# Interface mutations in a minibinder against a viral BTB domain

The target was the BTB domain of Kelch repeat and BTB domain-containing protein 2 from Ectromelia virus.

Target sequence: CDVIITIGDGEEIKAHKTILAAGSKYFRTLFTTPMIIRDLVTRVNLQMFDKDAVKNIVQYLYNRHISSMN

Starting binder sequence: PSLSERAKEPKYRQVVEDAVREGKLLVPYAAKMSSLEGKRQFARFVALNMLSNAGIDDDDLFDLLYDIFMVYAFAPPGEFERKIEEVLARHLN

Structure prediction before any mutation:
Amino acid sequence: CDVIITIGDGEEIKAHKTILAAGSKYFRTLFTTPMIIRDLVTRVNLQMFDKDAVKNIVQYLYNRHISSMN
Amino acid sequence: PSLSERAKEPKYRQVVEDAVREGKLLVPYAAKMSSLEGKRQFARFVALNMLSNAGIDDDDLFDLLYDIFMVYAFAPPGEFERKIEEVLARHLN
Repeated sequence: CDVIITIGDGEEIKAHKTILAAGSKYFRTLFTTPMIIRDLVTRVNLQMFDKDAVKNIVQYLYNRHISSMN
Repeated sequence: PSLSERAKEPKYRQVVEDAVREGKLLVPYAAKMSSLEGKRQFARFVALNMLSNAGIDDDDLFDLLYDIFMVYAFAPPGEFERKIEEVLARHLN
């Protein structure tokens, strides 16, 4: 995994940039911001959003990625 | 031009058709969220994401897609078709 997303209660979600960016221009734009190049793992703070919404968004993007392989 | 006229464009028509079809796939995700705000944030994300992926920046179309997804998030399963028709009629008159 190359991205860590922090959500509402401080919980961390590990994910892959390629999957999030492939399904979402929001994440694609977020990952091309140069301010985070110094780390091997990108950290994104989404604590302002509902914890379960973020979890379900990530799962939604993963499931669509798998489906797009057909 | 009205949203009804703009929606005749093939790109817009495809997005609306995709929203109705893909919205059914959101039901299991909506069922995992108990909060109204969580459901709203999820519906907003999917609507914005779909428009962004299609290259469309249109607030009226966003409002339509958001309302479609909120039907799948809140309505009883037996009422989806009727409520979707009501949403489409309200936005595309």

Every structure and binding outcome described here came from computation rather than experiment.

## F42→L

The mutation F42→L, in helix 3 of the binder, was predicted to impair binding. Phenylalanine had rested against target residues N56, I57 and Y60, whereas the leucine variant could not be placed reliably on the target. Leucine is also hydrophobic, so the ring's breadth or shape probably mattered. The starting design remained the incumbent, the best design so far and the parent of the next variant.

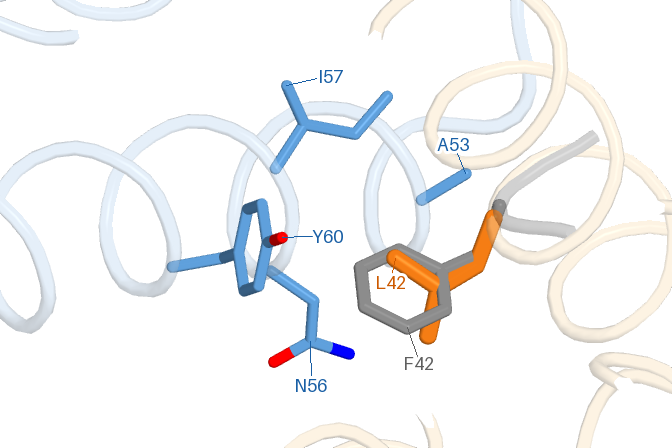
F42→L beside target A53, N56, I57 and Y60, with the old side chain gray, the new one orange and the target residues blue. In every panel, a dashed line is a polar contact in that particular model; the text follows the consensus of the predictions, so the two can differ.

## E22→Q

In helix 2, E22→Q also impaired predicted binding and was dropped. Glutamate had formed a salt bridge with target R64, which glutamine, similar in size but neutral, only grazed. Loss of charge was the likely cause, although binder N49 and N53 also lost their hydrogen bonds to target S24 and G23, respectively.

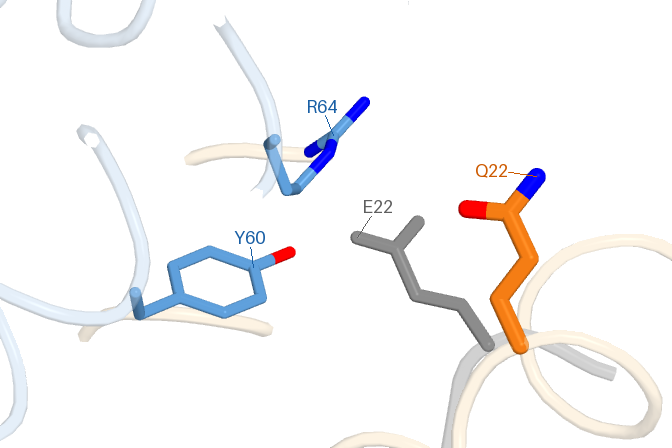
E22→Q beside target Y60 and R64.

## G38→R

G38→R, in helix 3, was predicted to impair binding severely. Glycine had made only glancing contact with target D50 and A53, and with arginine the model found no dependable arrangement of the complex. A position with little contact may still have little room, and a long side chain probably crowded the target here. Glycine was retained.

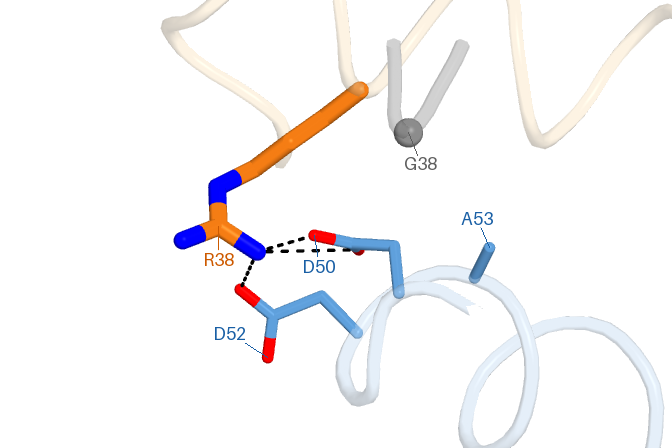
G38→R near target D50, D52 and A53.

## K32→M, S35→T and V46→L

Together, K32→M, S35→T and V46→L were predicted to impair binding, and none was kept. Each new residue behaved like the old: M32 in helix 2 brushed target N56, T35 in the loop hydrogen-bonded to target D50, and L46 in helix 3 lay against target Y60. Binder Y29 lost its contact with target N56, but the contacts did not single out a responsible mutation.

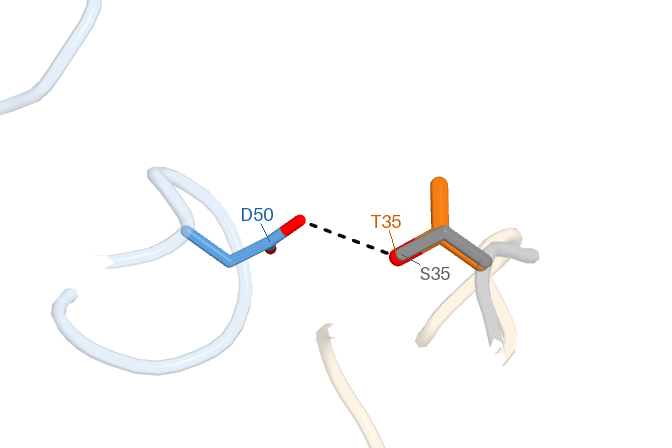
S35→T beside target D50.

## E22→Q, G38→I and N49→T

Combining E22→Q, G38→I and N49→T greatly impaired predicted binding, so the incumbent stood. N49, in helix 3, had hydrogen-bonded to target S24 and the backbone of G23. The variant's placement was too uncertain to assign new contacts. Shortening N49 may have hurt, but so may removing the charge at binder position 22 or adding a branched side chain at 38.

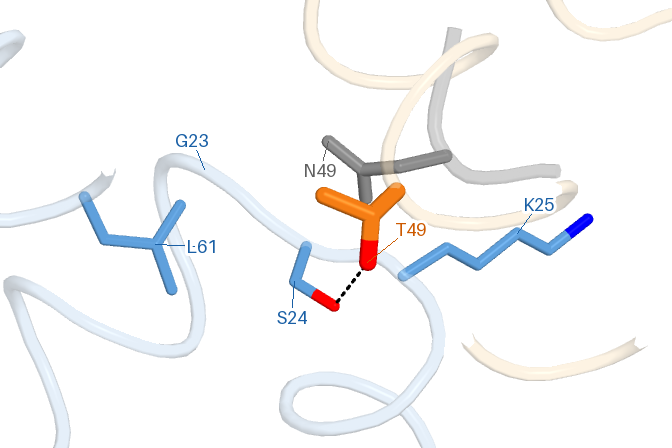
N49→T among target G23, S24, K25 and L61.

## S52→D

The helix 3 mutation S52→D was predicted to improve binding, and this variant became the incumbent. Like serine, aspartate lay against target K25. Its negative charge plausibly suited the lysine, although no salt bridge was modelled.

Elsewhere, binder F45 gained contact with target S24, while binder N49 lost its contacts with that serine and binder N53 lost its hydrogen bond to target G23. The same shifts had accompanied E22→Q, so they alone could not explain the improvement.

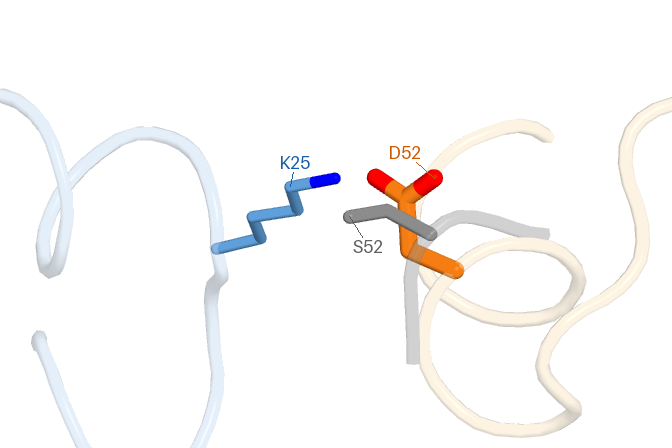
S52→D beside target K25.

## D52→Y

At the same binder position, D52→Y was predicted to impair binding sharply. Tyrosine kept the contact with target K25 and added both packing and a hydrogen bond with target R28. These extra contacts did not explain the decline; one possibility was that a small acid suited this basic patch better than a bulky neutral ring. Aspartate stayed.

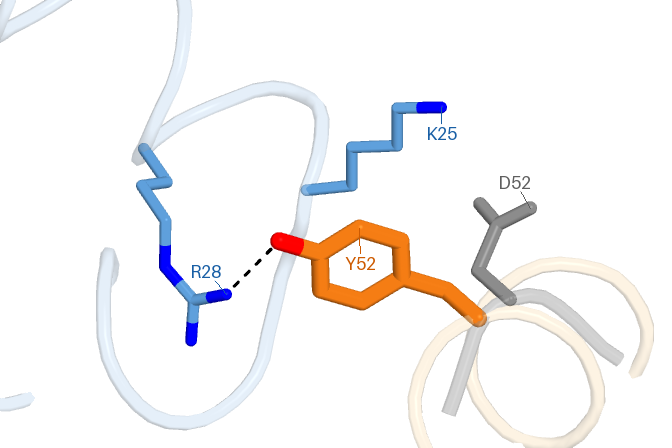
Binder D52→Y beside target K25 and R28.

## F45→A

A large impairment of predicted binding followed F45→A, in helix 3. In the incumbent, the ring had nestled among target S24, I57, Y60 and L61, but the alanine variant had no well-defined binding position. A methyl group presumably left too much of this largely hydrophobic surface uncovered. The mutation was discarded.

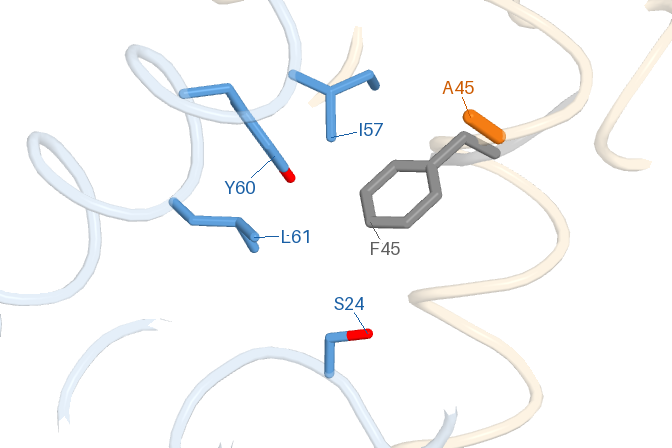
F45→A among target S24, I57, Y60 and L61.

## G38→Q, F42→Y and V46→L

The helix 3 mutations G38→Q, F42→Y and V46→L were together predicted to impair binding strongly and were rejected. The old residues had faced a target surface spanning D50, A53, N56, I57 and Y60; the new ones could not be located with confidence. Crowding at binder position 38 would fit the arginine and isoleucine variants too, but the tyrosine hydroxyl and the larger leucine may have contributed.

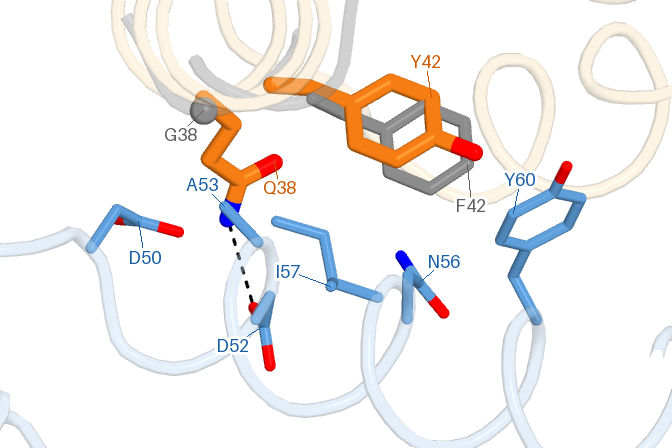
F42→Y and G38→Q near target D50, D52, A53, N56, I57 and Y60.

## E22→L

With E22→L, predicted binding was greatly impaired, and glutamate was kept. Leucine cannot reproduce the salt bridge to target R64, and no trustworthy complex emerged. Taken with the milder effect of glutamine, this suggested that the site preferred a negative charge and tolerated a polar group better than a hydrocarbon.

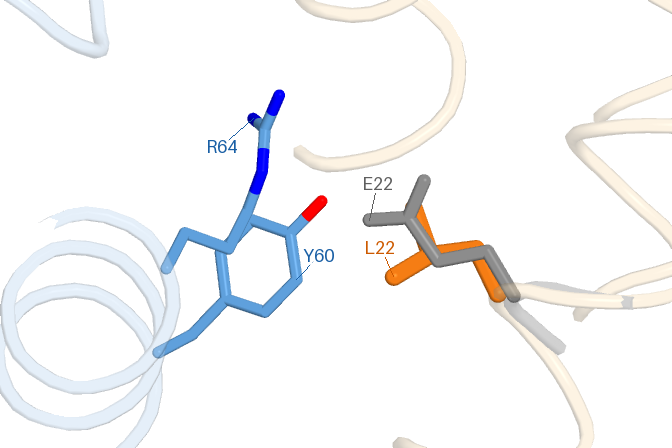
E22→L beside target Y60 and R64, with the variant superimposed on the earlier design's pose.

## M33→I and L48→Q

The pair M33→I and L48→Q was predicted to improve binding greatly, and both mutations entered the incumbent. In the loop, isoleucine touched target D52, A53 and N56, as methionine had. Position 48, in helix 3, had no persistent target contact before or after. Meanwhile, binder F45 gained contact with target F27, and binder F42 lost contact with target Y60.

The less flexible isoleucine may have steadied the loop, or glutamine may have altered how helix 3 sat. This variant could not separate their effects.

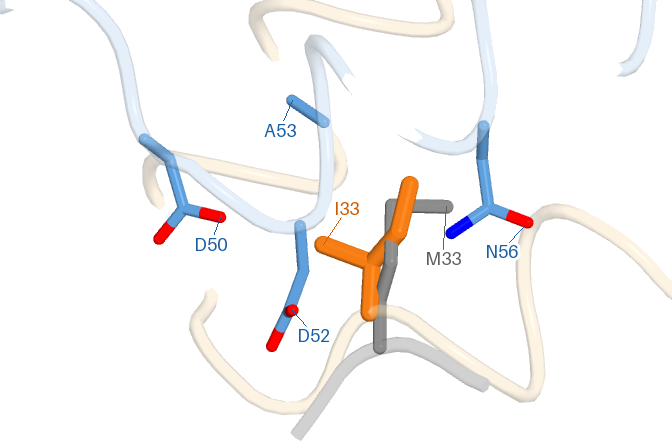
M33→I near target D50, D52, A53 and N56.

## E22→M

E22→M was predicted to impair binding severely and was not carried forward. In this incumbent, glutamate only skimmed target R64, yet replacing it left the binder's position unresolved. So faint a contact did not account for the size of the loss. Attraction between opposite charges extends beyond direct contact, however, which may explain why another uncharged replacement fared poorly.

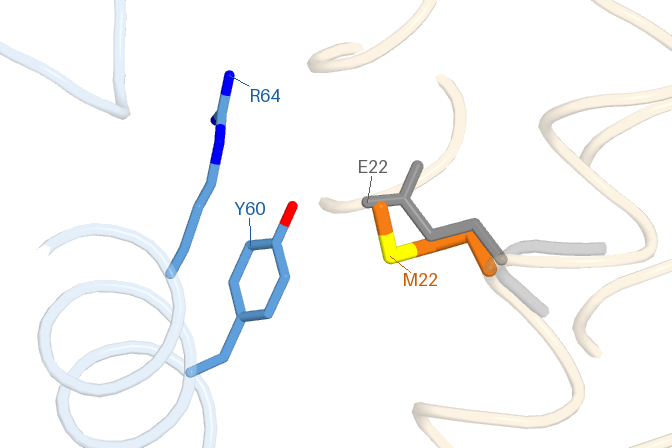
E22→M beside target Y60 and R64.

## Y29→N and I33→M

Pairing Y29→N with the reversion I33→M impaired predicted binding, leaving the incumbent in place. From helix 2, tyrosine had spread across target N56, Q59, Y60 and N63 and hydrogen-bonded to N63. Asparagine reached only N56, with which it formed a hydrogen bond, and binder K32 lost its packing against that residue. Methionine kept the same target neighbors as isoleucine. The smaller footprint at position 29 was a plausible cause, but the reversion could also have carried a cost.

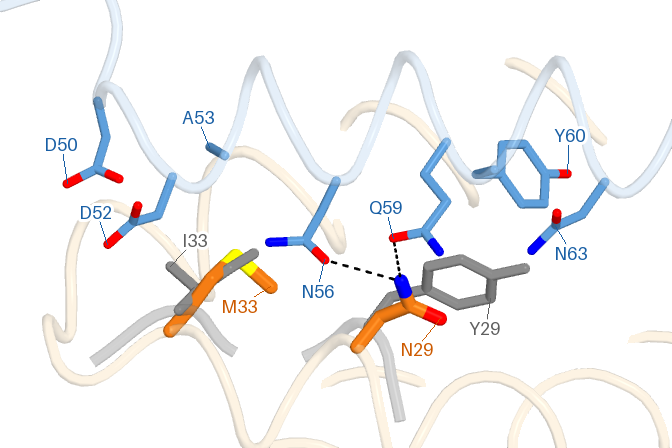
Y29→N and I33→M near target D50, D52, A53, N56, Q59, Y60 and N63.

## E22→R, K32→R and F45→L

The variant carrying E22→R, K32→R and F45→L was predicted to impair binding greatly and was set aside. Previously, E22 had lain near target R64, K32 against target N56, and F45 among target Y26, F27, I57 and L61. The new contacts could not be established. Repulsion between binder R22 and target R64, or poorer filling of the hydrophobic site by leucine, could each have contributed.

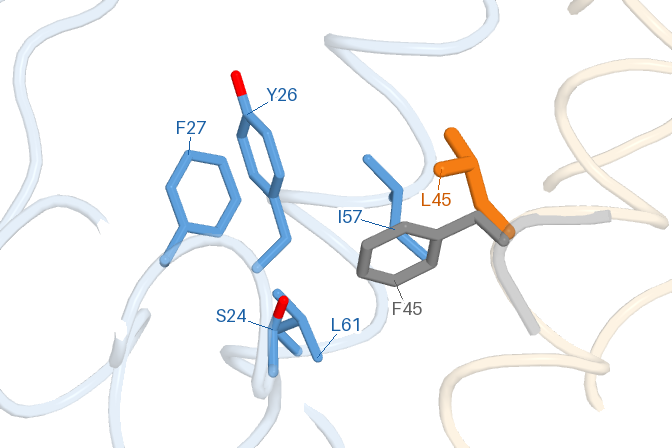
F45→L among target S24, Y26, F27, I57 and L61.

## K32→H, F74→V and I84→S

K32→H, F74→V and I84→S were jointly predicted to improve binding, giving a new incumbent. Lysine had packed against target N56, whereas histidine only brushed target D52 and N56. Positions 74 and 84, in helices 4 and 5, made no lasting target contact in either design. Binder E22, however, gained packing and a hydrogen bond with target Y60. An indirect adjustment of the interface may therefore have helped, although no single mutation could be credited.

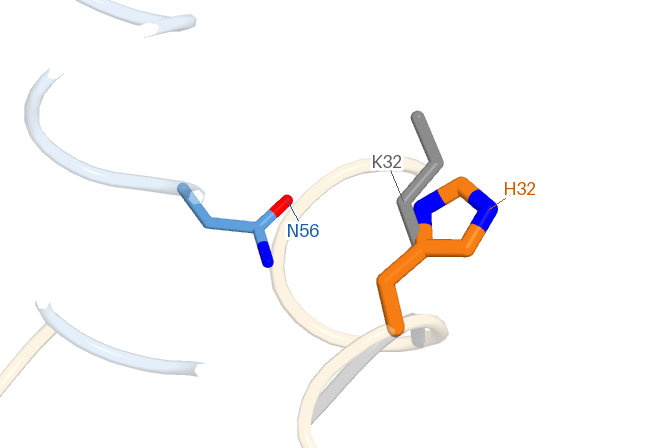
K32→H beside target N56.

## H32→K, E37→K and D60→E

The binder mutations H32→K, E37→K and D60→E left predicted binding essentially unchanged, and the incumbent was retained. Lysine at 32 regained its packing against target N56. In helix 3, K37 grazed target M48 where glutamate had made no stable contact, while position 60, in helix 4, remained unengaged. Binder Q41 lost its packing against target D50. Either these changes mattered little or their effects cancelled.

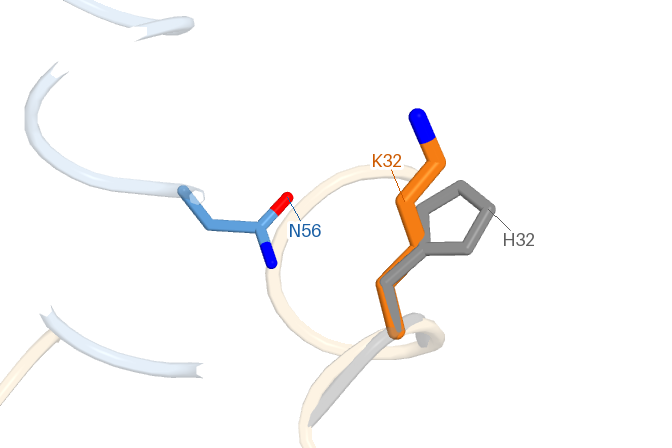
H32→K beside target N56.

## The final design and the target's preferences

The best design carried K32→H, M33→I, L48→Q, S52→D, F74→V and I84→S. Its interface was modelled with confidence, and its predicted binding was greatly improved over that of the starting design.

Final binder sequence: PSLSERAKEPKYRQVVEDAVREGKLLVPYAAHISSLEGKRQFARFVAQNMLDNAGIDDDDLFDLLYDIFMVYAVAPPGEFERKSEEVLARHLN

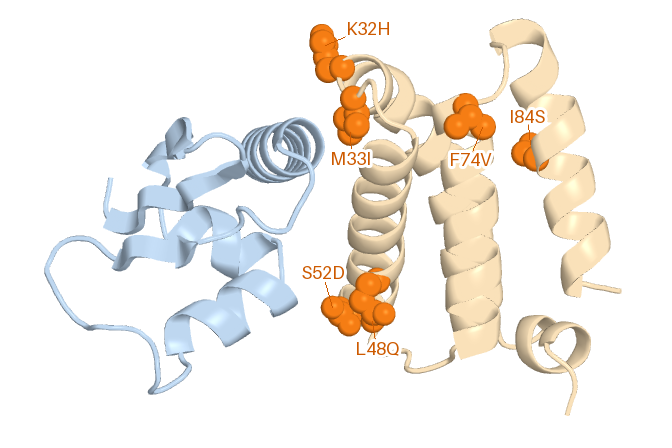
The whole final complex, with the target pale blue, the binder pale orange and the side chains that differ from the start as orange spheres.

The predictions favored an aromatic center: binder F42 against target N56 and I57, binder F45 among target F27, I57 and L61, and probably binder Y29 across target N56, Q59 and Y60. Aliphatic side chains completed the packing, with binder L26 and V46 on target Y60, and binder I33 on target D52, A53 and N56.

Around this center, the predictions favored acids opposite the target's basic residues, namely binder E22 by R64 and binder D52 by K25. Binder S35 and Q41 hydrogen-bonded to target D50, and binder N49 to the backbone of target G23, although none of the three was varied alone.

The changes to avoid, by these predictions, were shrinking either central phenylalanine, removing the charge at binder position 22 and placing a bulky neutral ring at binder position 52. Binder position 38 appeared best left as glycine, since every variant with a side chain there was predicted to bind far more poorly.